A nanobody against a ribosomal protein from Actinophytocola

The surface covered by this nanobody is a largely helical patch on the sigma 54 modulation/S30EA-like ribosomal protein of Actinophytocola, where small nonpolar side chains lie among polar and charged ones. All structures and binding outcomes described here are predicted, and none has been measured.

The target sequence, possibly a single domain of the protein, is: MTQVTTDQVPSVQVQTGSGVDPGAIDHALVQLRAVCAGHQVESVRARLTRTATPGGPSTVTGDATAVVRGRSVRVGGTGHCPRASIDQLCDRLAARLQALATPNRGSVTESTKARITRYSM

The starting nanobody is: QVQLVESGGGLVQAGASLRLSCAASGSTFDVRRTVMGWYRQAPGKQRELVAAIYFGDGETNYADSVKGRFTISRDRAKNMVYLQMNSLKPEDTAVYYCNFFSARYSGSSQSWGQGTQVTVSS

This is the structural model for those sequences.
């Protein structure tokens, strides 16, 4: 057991809906943690859902909200499978976090760190 | 571009051990945002995470199905990652892929190896 509820890592939570294999959660947790490194992220909440359209293949949609120094950043990604959706979402989150990487403002949440949390149920 | 070279797969009997190796080479070395890992894909199944190791702090993550049997480690000097697989089961049979992820604000953050087959017979 680690003390990851302290200021050591950001809080990363991933949920899967119907049609998305819970096995995708580990990939999402790993990638989201790597994306947030060095950006003073307090938390990330992500949800993966699979939807089908009439006459077409199903699509996995990922939606994530990151809290960075009190500011919410929301990104999405899509793909034919959960991994592809997470990969696109992570590329977009990385770009958004980099765009916010201006000289650090005085920190009110520097002590905030995250626990990697797996939600399959 | 990061290139991944994998090795160490093969055919073994249940209960045996194997060690997979992966070397990453190329231009990306921001260790704070780099994670390498192993994924596997059995026929008819989705590719799934097996183990990952963060280069920034050395923390690891394992799929529940392999905890206590598999160990991921790295050679910090060479950007090499190893997967020691002990007490192998037929359910571990899959193509194992090395993955390199380094978050960037532009371009692709992912690289994958070509895969190495691990077959565990009962």

Residues are numbered sequentially along each chain, without an antibody numbering scheme. At the outset, binder Val35, Tyr54 and Phe101 lie over the target stretch from Val30 to Val35, while CDR3 also reaches target Asp87, Asp91 and Gln98. Each step mutates the current lead, meaning the best design so far, which is initially the starting nanobody.

In step 1, p.Arg32Phe and p.Gly107Lys together give a predicted affinity that is severely compromised. Binder Arg32 in CDR1 only grazes target Ala37, as Gly107 in CDR3 does target Asp91. The variant cannot be placed reliably on the target, a loss these faint contacts do not explain, and it is discarded.

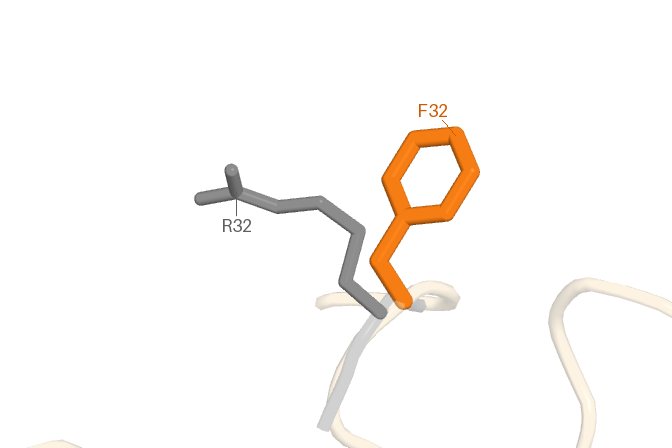
The p.Arg32Phe mutation is laid onto the earlier pose, with the old side chain gray and the new orange; target residues, blue in other close-ups, are too distant to appear. Only one of the repeated predictions is pictured each time, with dashes for its possible hydrogen bonds; the text counts only contacts that most of the models share.

Were the binder to take on p.Tyr105Gly, as in step 2, the expected result would be essentially no change in binding. Binder Tyr105 rests against target Gln98, which glycine merely brushes in a shifted pose. The ring therefore seems dispensable, but the current lead stays as it is.

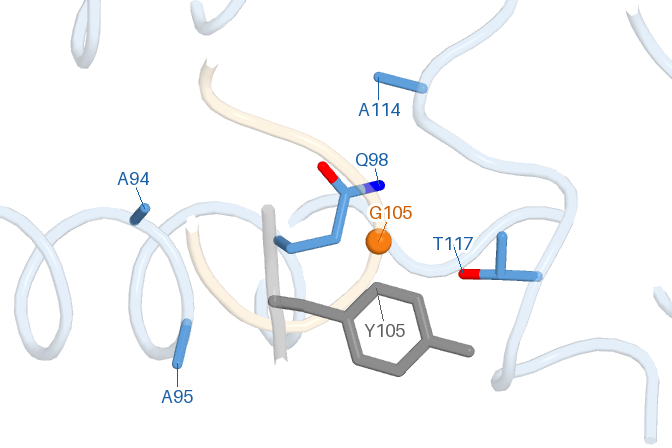
The p.Tyr105Gly site is shown with target Ala94, Ala95 and Gln98.

For p.Tyr54Thr with p.Ser108Tyr, step 3, computed binding is far lower. In CDR2, Tyr54 hydrogen-bonds to the backbone of target Val30 and lies across Val30, Arg33 and Ala34, whereas binder Ser108 hardly meets target Asp91. No dependable pose emerges for the variant. Threonine may be too short to span the helix, or the new tyrosine may crowd the aspartate.

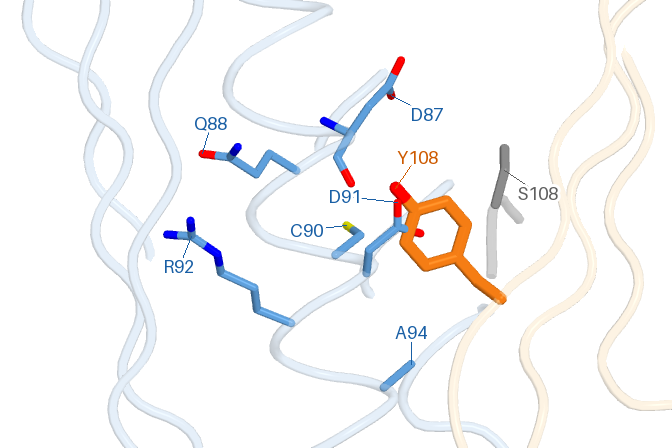
The p.Ser108Tyr mutation is overlaid on the earlier pose near target Asp87, Cys90, Asp91 and Ala94.

The binder with p.Phe101Val and p.Gly107Ser, step 4, is predicted to fall far short of the current lead. In CDR3, Phe101 covers target Gln31, Ala34 and Val35, while Gly107 is marginal to the interface. Valine would probably leave part of that mostly nonpolar patch uncovered, although the paired change and the lack of a credible complex leave this unproven.

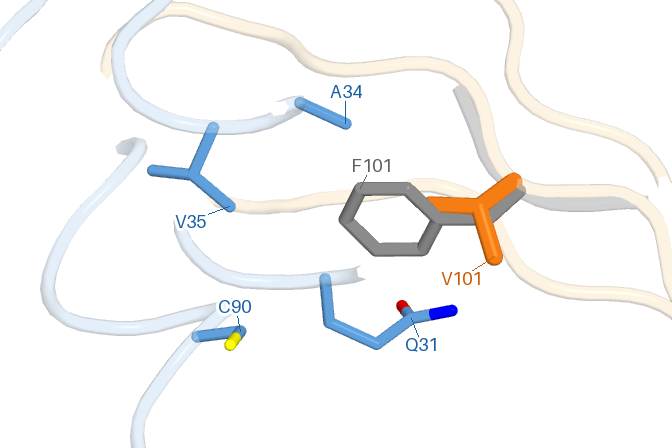
The p.Phe101Val mutation is set on the earlier pose beside target Gln31, Ala34, Val35 and Cys90.

Step 5 presents the binder carrying p.Phe101Gly and p.Ala103Ser, which greatly underperforms the current lead in modelled binding. Both original CDR3 residues touch target Val35. Removing the ring and making its neighbour polar plausibly strips hydrophobic cover from that valine, but the variant's position is too uncertain to tell.

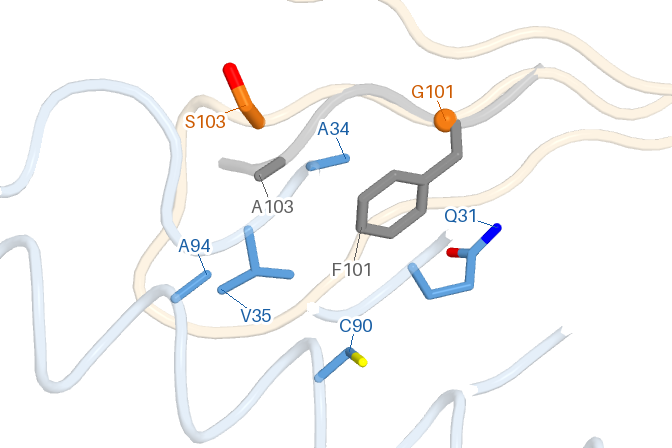
The p.Phe101Gly and p.Ala103Ser mutations are overlaid on the earlier pose with target Gln31, Ala34, Val35 and Ala94.

When p.Glu59Pro and p.Phe101Asp are introduced in step 6, predicted binding declines steeply. Binder Glu59 originally leans on target Arg33, and the variant yields no trustworthy arrangement for comparison. Proline could distort CDR2, and aspartate would bring a charge to the patch that Phe101 covers. The starting nanobody remains the current lead.

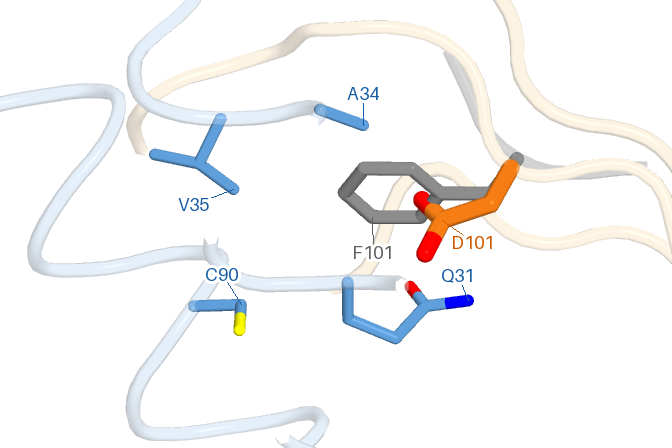
The p.Phe101Asp mutation is placed on the earlier pose among target Gln31, Ala34, Val35 and Cys90.

Introduced in step 7, p.Ser108Thr and p.Gln110Arg give an improved predicted affinity. Binder Gln110 hydrogen-bonds to target Gln31 and Asp87. In the adjusted pose, arginine keeps the Gln31 bond, bonds to the Asp87 backbone and forms salt bridges with Asp87 and Asp91. Binder Thr108 also settles against Asp91 and hydrogen-bonds to it, where serine scarcely reached. A positive charge and a hydroxyl both suit this acidic helix face, so either may contribute. Both mutations enter the current lead.

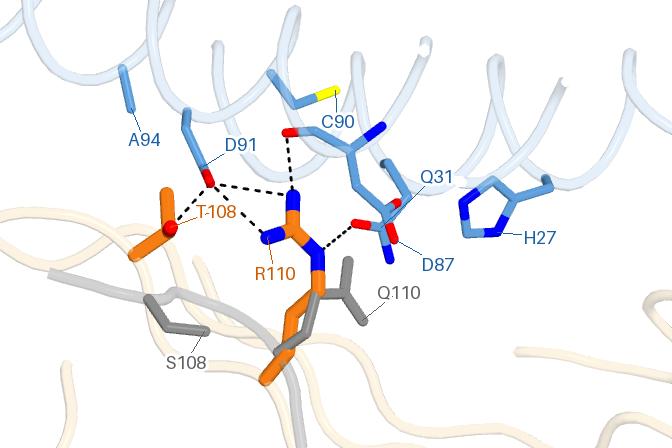
The p.Gln110Arg and p.Ser108Thr sites appear with target Gln31, Asp87 and Asp91.

Were this binder to acquire p.Phe101Met and p.Arg110Lys, as in step 8, a large loss of binding would be expected. The Phe101 packing and Arg110 salt bridges cannot be followed into the variant, which has no reliable pose. Methionine stays hydrophobic and lysine stays positive, suggesting that the flat ring, the branched guanidinium group or both matter beyond general chemical class.

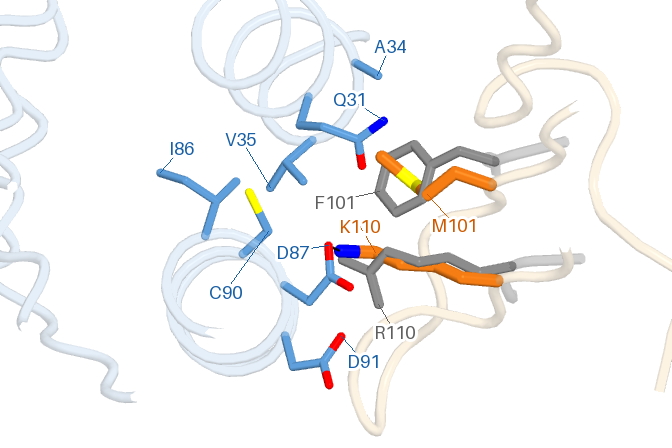
The p.Arg110Lys and p.Phe101Met sites appear with target Gln31, Ala34, Val35, Asp87 and Asp91.

For p.Ala52Phe with p.Arg104Leu, step 9, modelled binding is lower. Binder position 52 contacts target Val30 with either side chain, but the pose moves, and the hydrogen bond from the binder's Arg104 backbone to target Gln98 gives way to a glancing contact. The bulky phenylalanine may displace the binder, though its effect cannot be separated from that of leucine. Neither is kept.

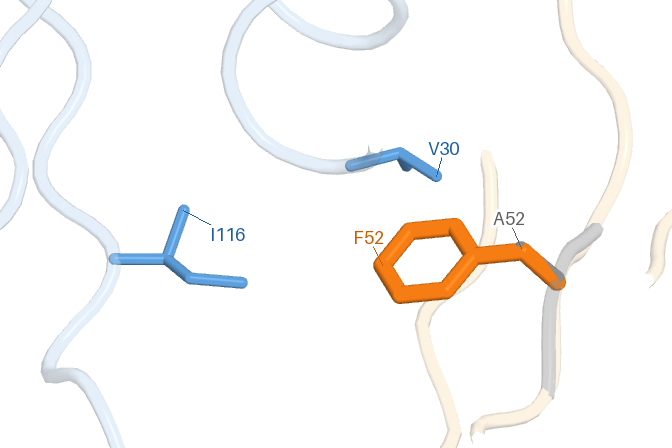
The p.Ala52Phe site is shown with target Val30 and Ile116, the old binder laid onto the new pose.

The binder with p.Asp57Asn, step 10, is predicted to outbind the current lead. Asp57 in CDR2 forms a salt bridge with target Arg33, which the neutral asparagine only skims. As the pose shifts, binder Leu49 gains contact with target Val30, and binder Arg33 stops packing against target His39. Giving up the salt bridge may allow a better overall fit, but the contacts offer no firm explanation. The mutation is carried forward.

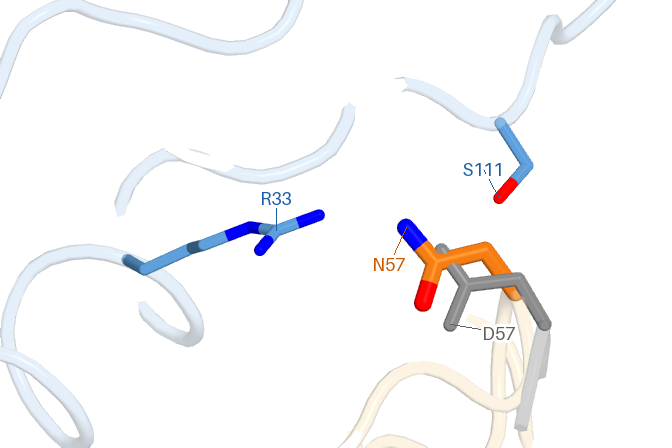
The p.Asp57Asn site is shown with target Arg33 and Ser111, the old binder superposed on the new pose.

Step 11 brings a binder carrying p.Val35Asn and p.Arg110Lys, which trails the current lead by a wide margin in computed binding. Binder Val35 sits against target Val30 and Ala34, a nonpolar setting likely to suit an amide poorly. Lysine again replaces the arginine that bridges target Asp87 and Asp91. With no convincing complex to inspect, either mutation could be responsible.

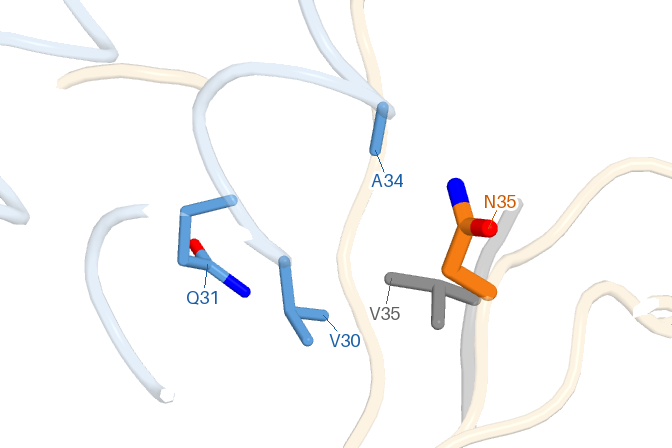
The p.Val35Asn mutation is overlaid on the earlier pose beside target Val30, Gln31 and Ala34.

When p.Arg33Met and p.Ala103Arg are introduced in step 12, predicted binding holds about steady. Binder Arg33 touches target Ala37 and bonds to its backbone, whereas methionine makes no lasting contact. In the altered pose, binder Arg103 keeps alanine's contact with target Val35, reaches Ala94 and hydrogen-bonds to the backbones of Val35 and Ala37. One arginine may be compensating for the other, and the current lead is unchanged.

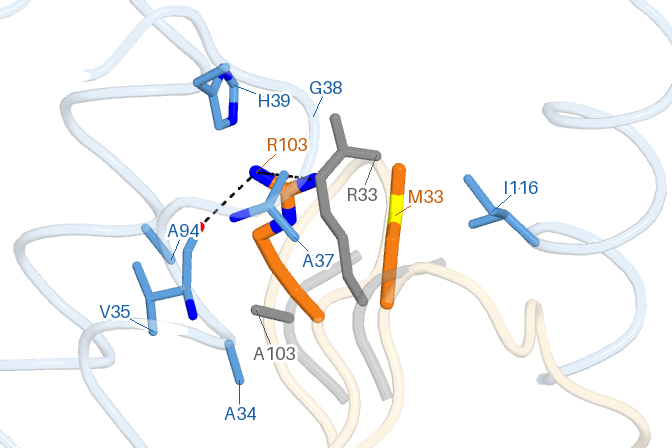
The p.Ala103Arg and p.Arg33Met sites appear with target Val35, Ala37, His39 and Ala94, the old binder laid onto the new pose.

Introduced alone in step 13, p.Arg110Asn leaves predicted affinity heavily compromised. Asparagine still hydrogen-bonds to target Asp87, but the salt bridges to Asp87 and Asp91 disappear. The binder shifts, its Leu49 leaving target Val30, while its Arg33 regains target His39 and its Thr108 backbone bonds to Asp91. These gains apparently cannot replace the reach and charge of arginine, which is retained.

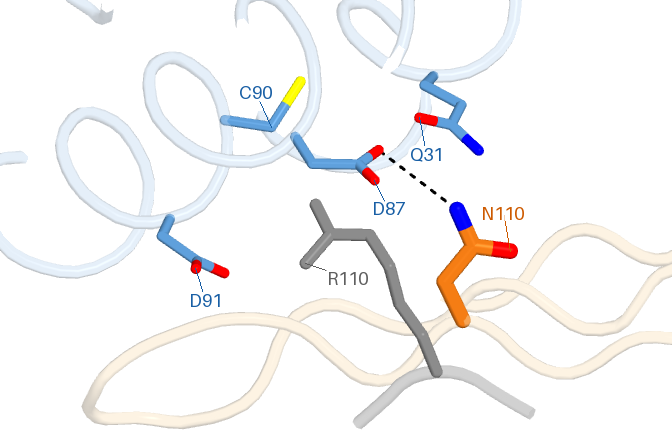
The p.Arg110Asn site is shown with target Gln31, Asp87, Cys90 and Asp91.

Were the binder to adopt p.Arg104Gly and p.Tyr105Gly, as in step 14, the computed result would be an improvement in binding. By now binder Arg104 has no persistent target contact and Tyr105 only grazes target Gln98, and the glycines behave likewise. The pose changes, however, bringing binder Arg32 against target Ala37. A more pliable CDR3 may help the binder settle, although the local contacts do not explain the gain. Step 2 found p.Tyr105Gly neutral, but in a different background, so credit stays with the pair. Both join the current lead.

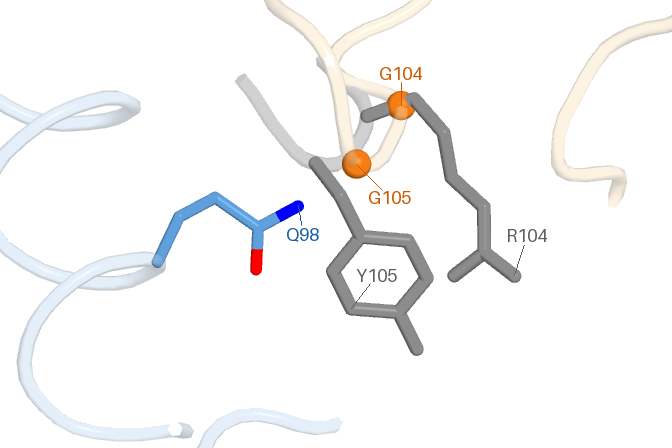
The p.Tyr105Gly and p.Arg104Gly sites appear with target Gln98, the old binder superposed on the new pose.

For p.Gly26Arg with p.Tyr54Trp, step 15, expected binding is roughly steady. Binder position 26 makes no stable contact in either form. Tryptophan covers target Val30, Arg33 and Ala34 as tyrosine does but lacks the hydrogen bond to the Val30 backbone, and a shift brings binder Arg32 onto target Gly38. Aromatic coverage may thus matter more than that bond. Neither mutation is adopted.

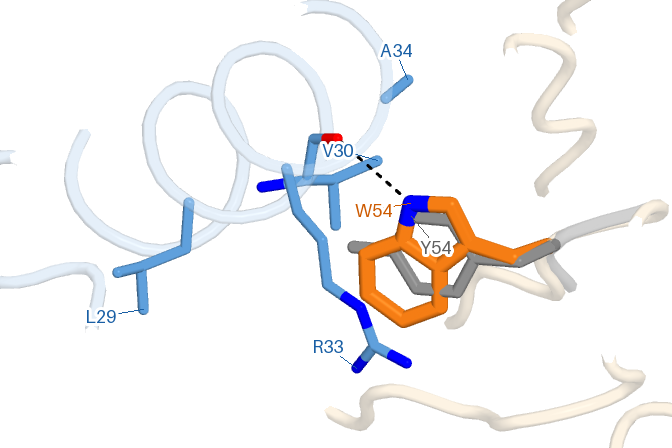
The p.Tyr54Trp site is shown with target Leu29, Val30, Arg33 and Ala34.

The binder with p.Gly104Ser, step 16, approximately matches the current lead in predicted binding. Neither residue engages the target consistently, which suggests that this position tolerates a small side chain. Glycine stays.

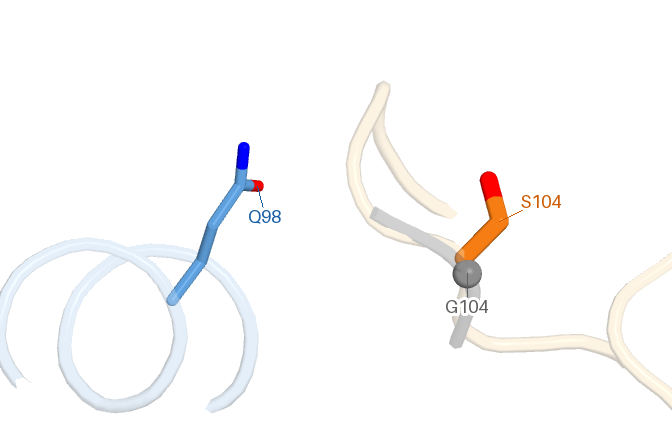
The p.Gly104Ser site is shown with target Gln98.

The best design overall carries p.Asp57Asn, p.Arg104Gly, p.Tyr105Gly, p.Ser108Thr and p.Gln110Arg. It is predicted to bind far better than the starting nanobody, with a confidently modelled interface.

Its sequence is: QVQLVESGGGLVQAGASLRLSCAASGSTFDVRRTVMGWYRQAPGKQRELVAAIYFGNGETNYADSVKGRFTISRDRAKNMVYLQMNSLKPEDTAVYYCNFFSAGGSGTSRSWGQGTQVTVSS

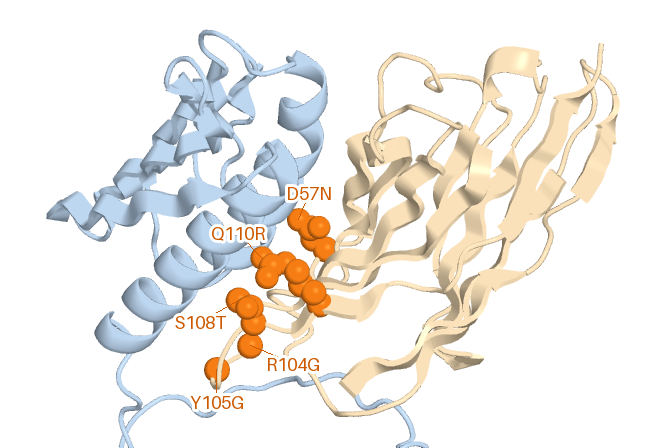
The whole final complex is shown with the target pale blue, the binder pale orange and the side chains that differ from the start as orange spheres.

Against this target, the predictions favor a binder that covers the nonpolar patch of target Val30, Ala34 and Val35 while answering the charges of target Asp87 and Asp91. The cover comes from binder Phe101, an aromatic residue at position 54, and nonpolar Val35, Leu49 and Ala52, although these preferences rest on contacts and paired mutations. The acidic pair is met by binder Arg110, the residue with the clearest individual support, beside the hydroxyl of Thr108. Around these, binder Tyr39 hydrogen-bonds to target His27, binder Arg33 bonds to the target Ala37 backbone, and binder Glu59 forms a salt bridge with target Arg33.

The predictions also favor neutral asparagine over aspartate at binder position 57, and small residues at positions 104 and 105. They argue against replacing Arg110 and, less directly, against losing the ring at 101, shrinking 54, making 35 polar or enlarging 52. Even conservative exchanges deserve caution, since every variant containing methionine at 101 or lysine at 110 is predicted to bind far worse.